# Substitutions in a nanobody against a DUF771 domain-containing protein

The target was a DUF771 domain-containing protein from Bacilli: MVQILEVSVPIQIPENFVLVEKNEYRKLKENELLGSTWDMKDLRRKLKNMSSSSIKSKLLYPNQKFLDVKNGGFVKYPSGRGSDWRFGALKMANYIEENWSELMTKDDGISSKNK

The starting nanobody, numbered sequentially along its chain, was: QVQLQESGGGLVQPGGSLRLSCAASGFIFDVSIMNWVRQAPGEGREWVSSINISGSGTYYADSVKGRFTIARDNVKNTLYLLMDSLKSDDTAVYYCARGSPGPPDKIETYRSWGQGTQVTVSS

The two are predicted to dock like this:
């Protein structure tokens, strides 16, 4: 038999902070990316400086026909020397999230790294 | 949490048409490659069609080209298969499936599957 005491404790929010709902916070973060364009430096920074070679081989080239802006995607693939990568930031961020396991599993030499 | 729910199957005569729908939730639909796969009685699963993230790039098995149309609505998070000129060989359970990076016809790599909807083409 357990007695439960319920109390109310006021929590003061620091002057430089606001309280927001979790879903509203997610929407605010998504709006930061809306309309933004990333280059390869931006993408690498978001992936803790993963090599561009790994990003290309794991995320970009396996599905190029599905991701290319020429086919309605969000990735501008370089067409030749001097051409730059460009990414729709919001869709690229979401694509990374949806493919995180594949991104990490293919490059993870779990046993090799411990040797 | 990932849910793929197919609907729109049924009994239809040869030469008839059906529209299949797949309601998707629990993942980010508009960055996912989506697929239709079918399984006829006593057969293995057969890749039918795939669609890119925008819906502008569509791909079909030779057995359904010119008769089937894949489409998606990224606002409603819904995948479609419009089936025209149906034949008895099209009788199968049709599955909606979420792909992973890689060739779309490698169905063993697909990440998520619906329960399927029965399509029966019979006179």
């Amino acid at each position: 038999m357990v007695q439960i005491l319920e109390v109310s404790v006021p929590i003061q929010i620091p002057e430089n902070f606001v309280l927001v709902e979790k879903n509203e916070y997610r929407k605010l973060k998504e709006n930061e990316l809306l309309g933004s364009t990333w280059d390869m430096k931006d993408l690498r920074r978001k992936l803790k400086n993963m090599s561009s070679s790994s990003i290309k081989s794991k995320l970009l080239y396996p599905n190029q026909k599905f991701l290319d802006v020429k086919n309605g995607g969000f990735v501008k693939y370089p067409s030749g020397r001097g051409s730059d990568w460009r990414f729709g930031a919001l869709k690229m961020a979401n694509y990374i999230e949806e493919n995180w396991s594949e991104l990490m599993t293919k490059d993870d030499g779990i046993s090799s790294k411990n040797k | 949490q990932v849910q793929l729910q197919e609907s729109g199957g049924g009994l239809v005569q040869p030469g008839g048409s059906l529209r299949l729908s797949c309601a998707a939730s629990g993942f980010i639909f508009d960055v996912s490659i989506m697929n239709w796969v079918r399984q006829a009685p006593g057969e293995g699963r057969e890749w039918v069609s795939s669609i890119n993230i925008s819906g502008s790039g569509t791909y079909y098995a030779d057995s359904v080209k010119g008769r089937f149309t894949i489409a998606r609505d990224n606002v409603k998070n819904t995948l479609y298969l419009l089936m025209d000129s149906l034949k008895s060989d099209d009788t199968a359970v049709y599955y909606c499936a979420r792909g992973s990076p890689g060739p779309p016809d490698k169905i063993e790599t697909y990440r998520s599957w619906g329960q399927g909807t029965q399509v029966t083409v019979s006179s």

Every structure, and every verdict on whether binding rose, fell or held, was computed rather than measured.

## V to T at position 31, I to L at 33, I to W at 53

My prediction was that these three substitutions weakened binding. They made CDR1 more polar and put a large ring in CDR2. Neither the variant nor the starting design, our initial reference, could be placed reliably on the target, so no contacts explained the result.

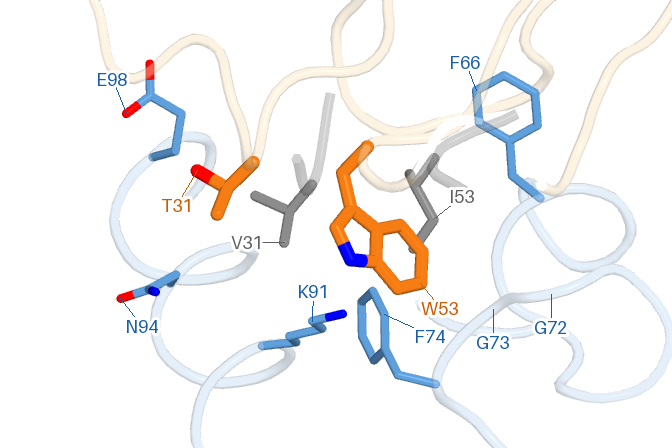
I to W at position 53 and V to T at 31 near target F74 and K91, with old side chains gray, new ones orange and target residues blue. The close-ups each come from a single predicted structure, whose polar contacts are dashed; the description keeps to bonds found in a majority of the models.

## I to V at position 28, S to Y at 56

This pair was likely a setback for predicted binding. It shortened a branched CDR1 side chain and replaced a small CDR2 serine with an aromatic residue. Where the nanobody sat remained uncertain.

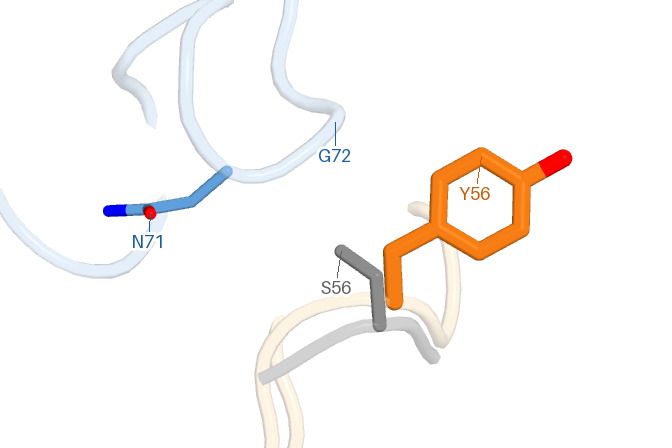
S to Y at position 56, with target N71 and G72.

## F to S at position 27, R to Q at 111

With these two substitutions, the computed outcome was a decline. CDR1 lost a ring and CDR3 a positive charge, but without a dependable complex I could blame neither.

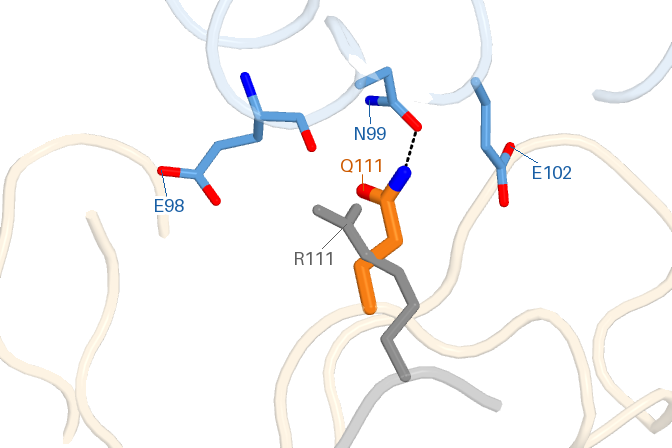
R to Q at position 111, with target E98, N99 and E102.

## N to L at position 52, P to N at 101, R to H at 111

When this trio was applied, binding was expected to go down. CDR2 became greasier, while CDR3 gave up a rigid proline and an arginine. No trustworthy interface emerged.

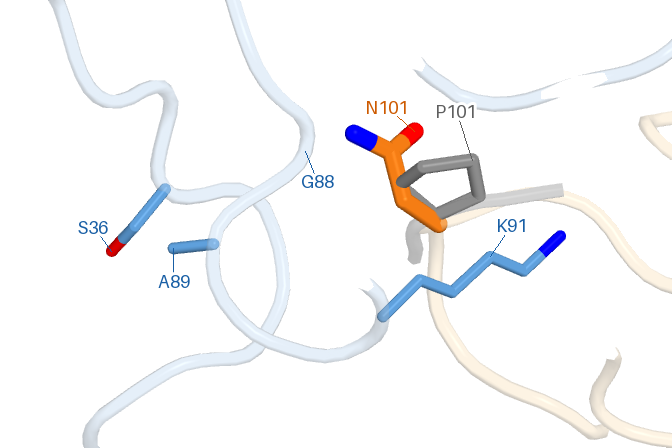
P to N at position 101 near target G88 and K91, with the old binder laid onto the new pose.

## I to N at position 28, I to L at 33

My reading of the prediction was that replacing these two CDR1 isoleucines weakened binding. One became polar and the other changed its branching. The nanobody's placement stayed unresolved.

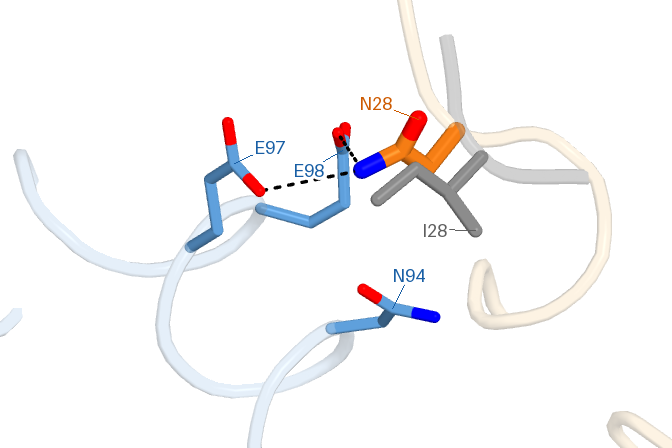
I to N at position 28, with target N94, E97 and E98.

## I to L at position 28, D to T at 30

These substitutions were a predicted step backward. The binder stayed hydrophobic at position 28 and shed a negative charge at 30, but the model was too uncertain to show what either touched.

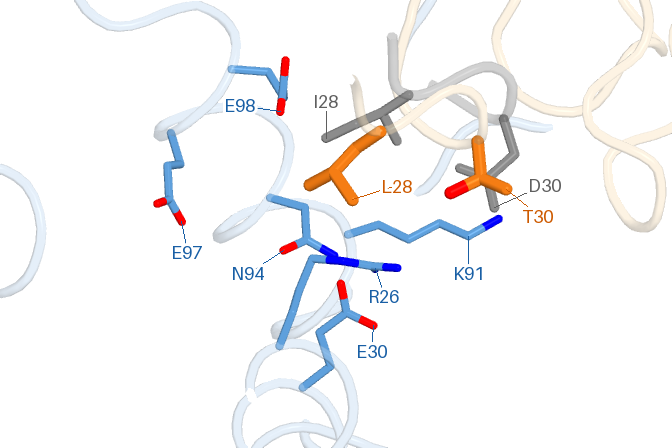
I to L at position 28 and D to T at 30, with target K91, N94 and E98.

## I to N at position 28, S to H at 56

Asparagine came back in CDR1, now with histidine in CDR2, and the modelled outcome was a decline. Both variants carrying N28 had fared worse, though neither isolated it or offered reliable contacts.

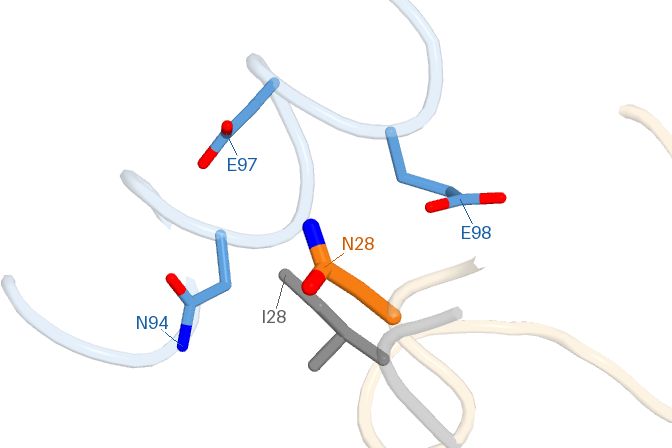
I to N at position 28 beside target N94, E97 and E98.

## F to Y at position 27, I to L at 28

Once this pair went in, predicted binding fell. Both were conservative CDR1 substitutions, an added hydroxyl and a shifted branch, and the nanobody still had no settled position.

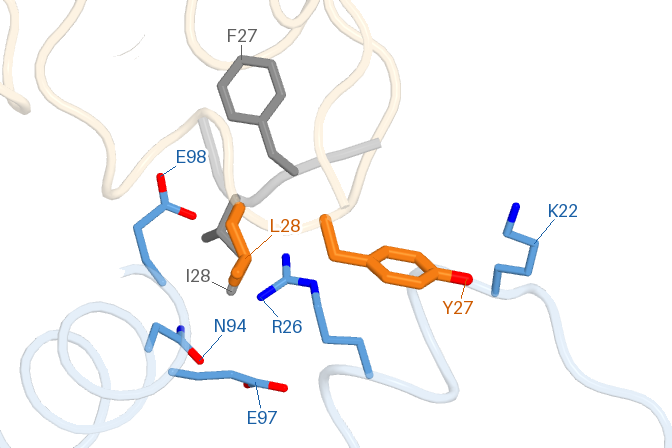
I to L at position 28 and F to Y at 27, with target R26, N94 and E98.

## Y to A at position 59, R to N at 111

My expectation from the computation was that these substitutions weakened binding. They removed a CDR2 ring and a long, charged CDR3 side chain. Again there were no credible contacts to interpret.

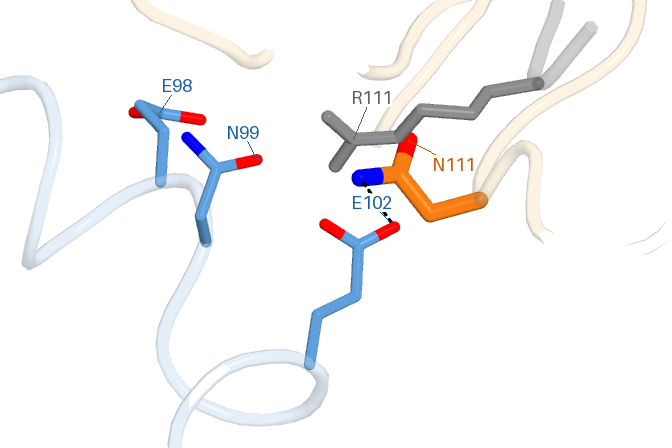
R to N at position 111, with target E98, N99 and E102.

## I to P at position 33, S to D at 100, G to A at 102

This combination was likely a loss in modelled binding. Proline and alanine restricted the backbone and aspartate added a negative charge, without yielding a convincing complex. The starting design remained the reference.

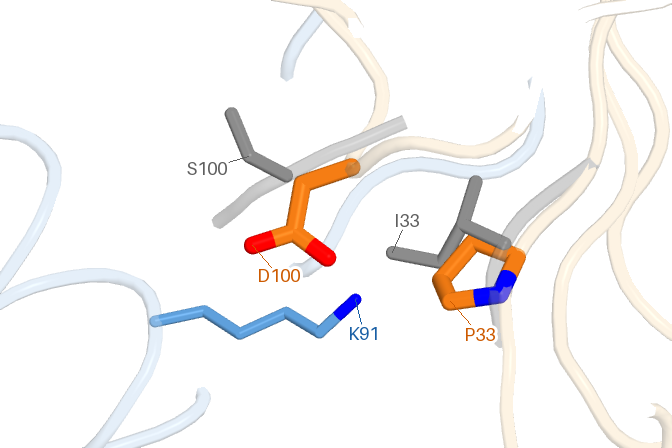
S to D at position 100 and I to P at 33 near target K91, with the old binder laid onto the new pose.

## P to V at position 104, R to K at 111

These two substitutions were made in CDR3, and the predicted outcome was an improvement. The nanobody could now be placed with confidence. Its V104 rested against target F66, a good match of aliphatic side chain and aromatic ring. Its K111 hydrogen-bonded to target N99 and the backbone of E98, and formed a salt bridge with target E102.

Lysine plausibly suited that acidic helical stretch, but arginine was positive too, so charge alone was no explanation. I could not divide the credit. Both substitutions were carried forward in the new reference.

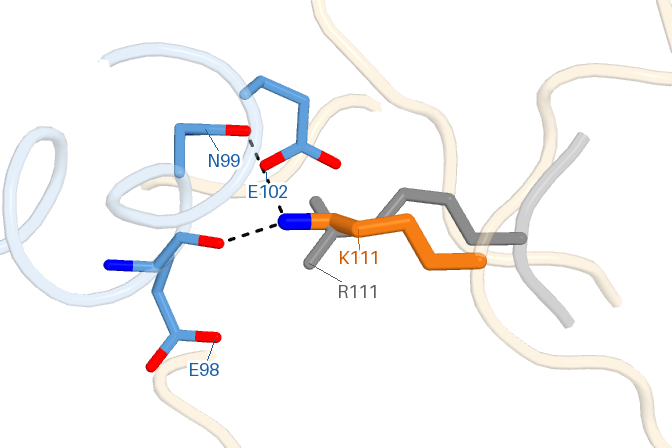
R to K at position 111, with target E98, N99 and E102.

## S to G at position 100, P to L at 101

When these neighbors were substituted, binding was predicted to go up. Binder P101 had lain against target N99 and E102. L101 kept those partners and reached target L59, Y95 and L103, while its backbone hydrogen-bonded to target N63, E102 and K106.

There were costs. Binder S100 had packed against and hydrogen-bonded to target E102, whereas G100 only grazed the surface, and binder K111 lost its salt bridge. I inferred that covering the hydrophobic patch and adding backbone bonds outweighed those losses, perhaps helped by glycine's flexibility. This variant became the reference.

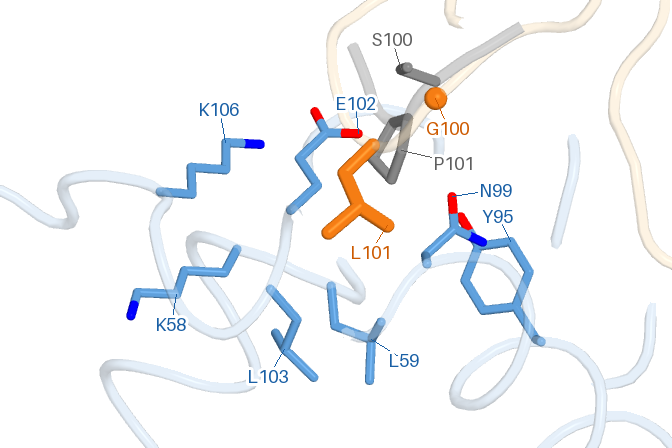
P to L at position 101 and S to G at 100, with target L59, Y95, E102 and L103.

## G to F at position 100, L to P at 101

My prediction was that this pair weakened binding greatly. In place of the many contacts of binder L101, there was no reliable arrangement at all. Proline at 101 had allowed a well-defined complex alongside S100, so I suspected that the bulky F100 crowded the loop and compounded the loss of leucine. The reference stood.

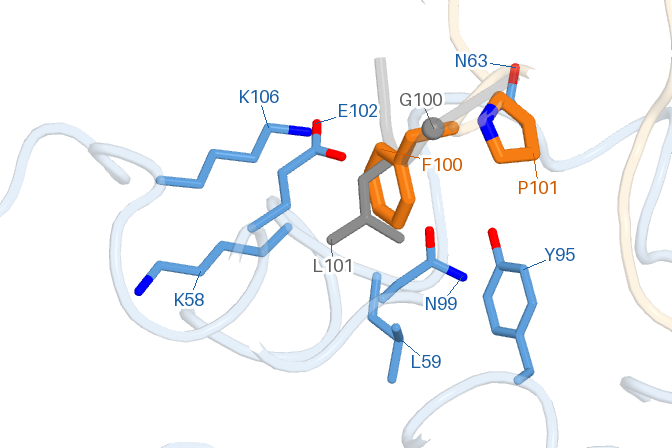
L to P at position 101 and G to F at 100 near target N63, Y95 and E102, with the variant laid onto the earlier design's pose.

## S to T at position 32, I to N at 53, G to L at 57

This trio was likely an improvement in computed binding. Binder G57 had merely brushed target N71, but L57 packed against target K65, F66 and N71. Binder I53 had touched target G73 and F74, and N53 retained only F74. Neither serine nor threonine at binder position 32 made a lasting contact.

Nearby, binder N52 gained a hydrogen bond to the backbone of target F66. Binder S56 lost its bond to the backbone of target N71, and binder Y59 lost its packing against target K65. Leucine's added nonpolar contact seemed a reasonable explanation, though it was never isolated. All three substitutions entered the reference.

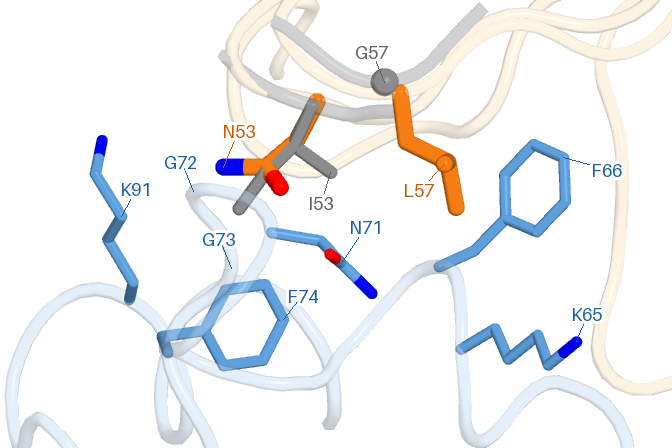
I to N at position 53 and G to L at 57, with target K65, F66, N71 and F74.

## L to W at position 101, P to M at 103

These two larger side chains went into CDR3, and the computed outcome was a steep decline. Binder W101 still touched much of leucine's patch and packed against target N63, but lost target L103 and the backbone bonds to N63 and E102. Binder P103 had skimmed target P62 and N63, while M103 found no steady partner.

Binder I33, S50 and N52 also lost contacts at target N63 and F66. The return of the binder's S56 hydrogen bond and K111 salt bridge did not compensate. An oversized ring, a loosened loop or both may have shifted the nanobody, and I kept the same reference for comparison.

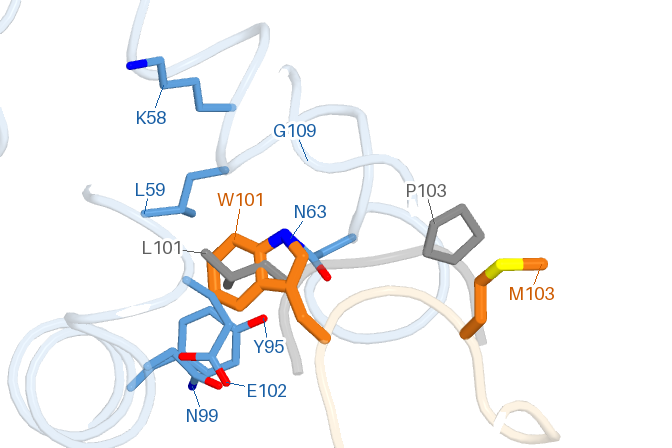
L to W at position 101 and P to M at 103, with target L59, N63, Y95 and E102.

## L to I at position 57, V to P at 104

With this pair applied, binding was expected to drop. Binder I57 kept target F66 and N71 but lost leucine's contact with K65. Binder P104 still lay against target F66, yet lacked valine's backbone hydrogen bond to target N63, consistent with proline having no amide hydrogen to donate. Either loss could have mattered, and neither substitution was kept.

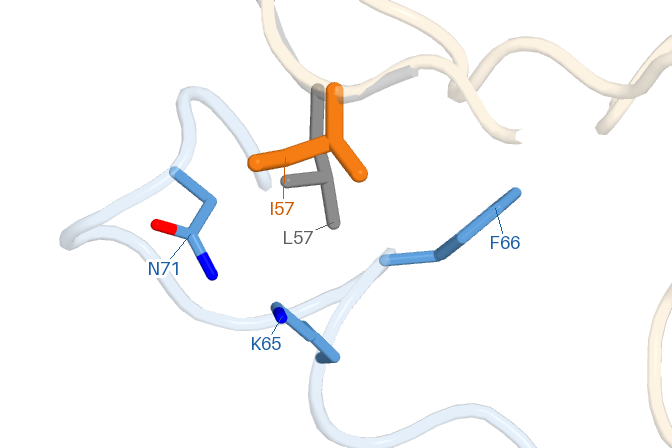
L to I at position 57, with target K65, F66 and N71.

## F to Y at position 27, P to V at 103

My reading of the prediction was that these substitutions weakened binding sharply. The direct contacts explained little. Either ring at binder position 27 only grazed target E98, and V103 lost just proline's light touch on target P62 and N63.

Elsewhere, binder L101 lost its backbone bond to target N63, while binder S56 and K111 regained their links to target N71 and E102. Both variants replacing P103 had now done far worse, suggesting that it held the loop in shape, although each carried a second substitution. The reference was unchanged.

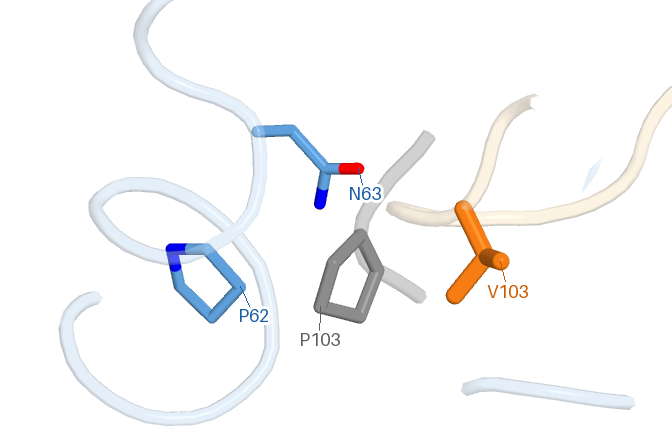
P to V at position 103, with target P62 and N63.

## I to T at position 28, I to V at 33, N to P at 53

This set was likely a large setback for predicted binding. Binder T28 preserved isoleucine's contacts with target N94 and E98 and added a hydrogen bond to E98. However, the shorter V33 kept target F66 but lost N63, and binder P53 traded packing against target F74 for a glancing touch on F66.

Binder V31 picked up target F74, and binder S56 bonded to target N71 again. Target N63 gained a backbone bond from binder G100 but lost those from L101 and V104. I inferred that the loops had settled less favorably, with no single substitution identifiable as the cause.

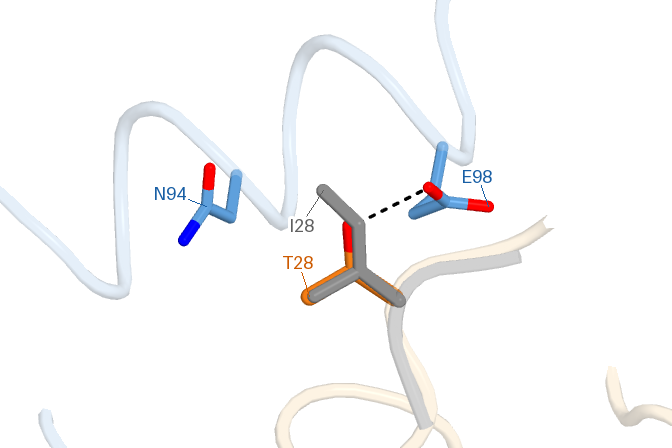
I to T at position 28, with target N94 and E98.

## The final design and what the predictions favored

The best design was the reference carrying T32, N53, L57, G100, L101, V104 and K111. It had a confidently modelled interface and was predicted to bind far better than the start.

Its sequence was: QVQLQESGGGLVQPGGSLRLSCAASGFIFDVTIMNWVRQAPGEGREWVSSINNSGSLTYYADSVKGRFTIARDNVKNTLYLLMDSLKSDDTAVYYCARGGLGPVDKIETYKSWGQGTQVTVSS

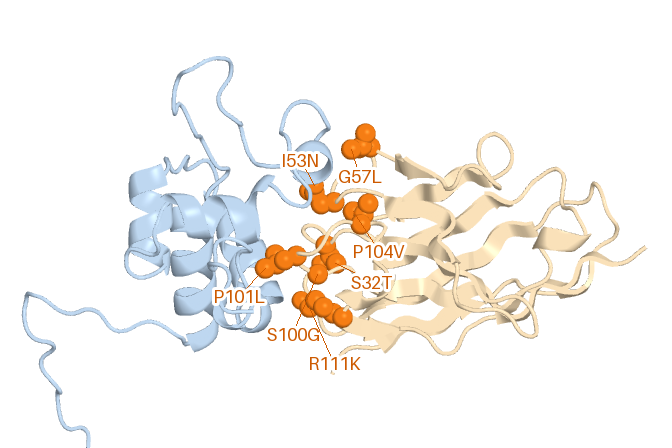
The whole final complex, with the target pale blue, the binder pale orange and side chains that differ from the start as orange spheres.

The predictions favored medium-sized aliphatic side chains at two patches. Binder L101 covered target L59, Y95 and L103, while binder L57 and V104 joined I33, S50, N52 and Y59 around target F66. They also favored a CDR3 with a small residue at 100 and proline at 103, whose backbone at 101, 102 and 104 could hydrogen-bond to target N63.

Around these patches, the favored design matched charges and polar groups. Binder D30 paired with target K91, binder R98 paired with target E98, and binder K111 hydrogen-bonded to target E98 and N99. The binder's hydrophobic I28 and V31 lay along the helix bearing target N94. Its small polar N52 and S54 bonded to the target backbone at F66, N71 and G72, and its N53 rested against target F74.

The predictions disfavored variants with bulky aromatics at binder positions 100 or 101, a replacement for P103, or proline at 53, 101 or 104, although all of these came alongside other substitutions. An extra hydrogen bond or salt bridge elsewhere never rescued a variant that disturbed the backbone bonds to target N63.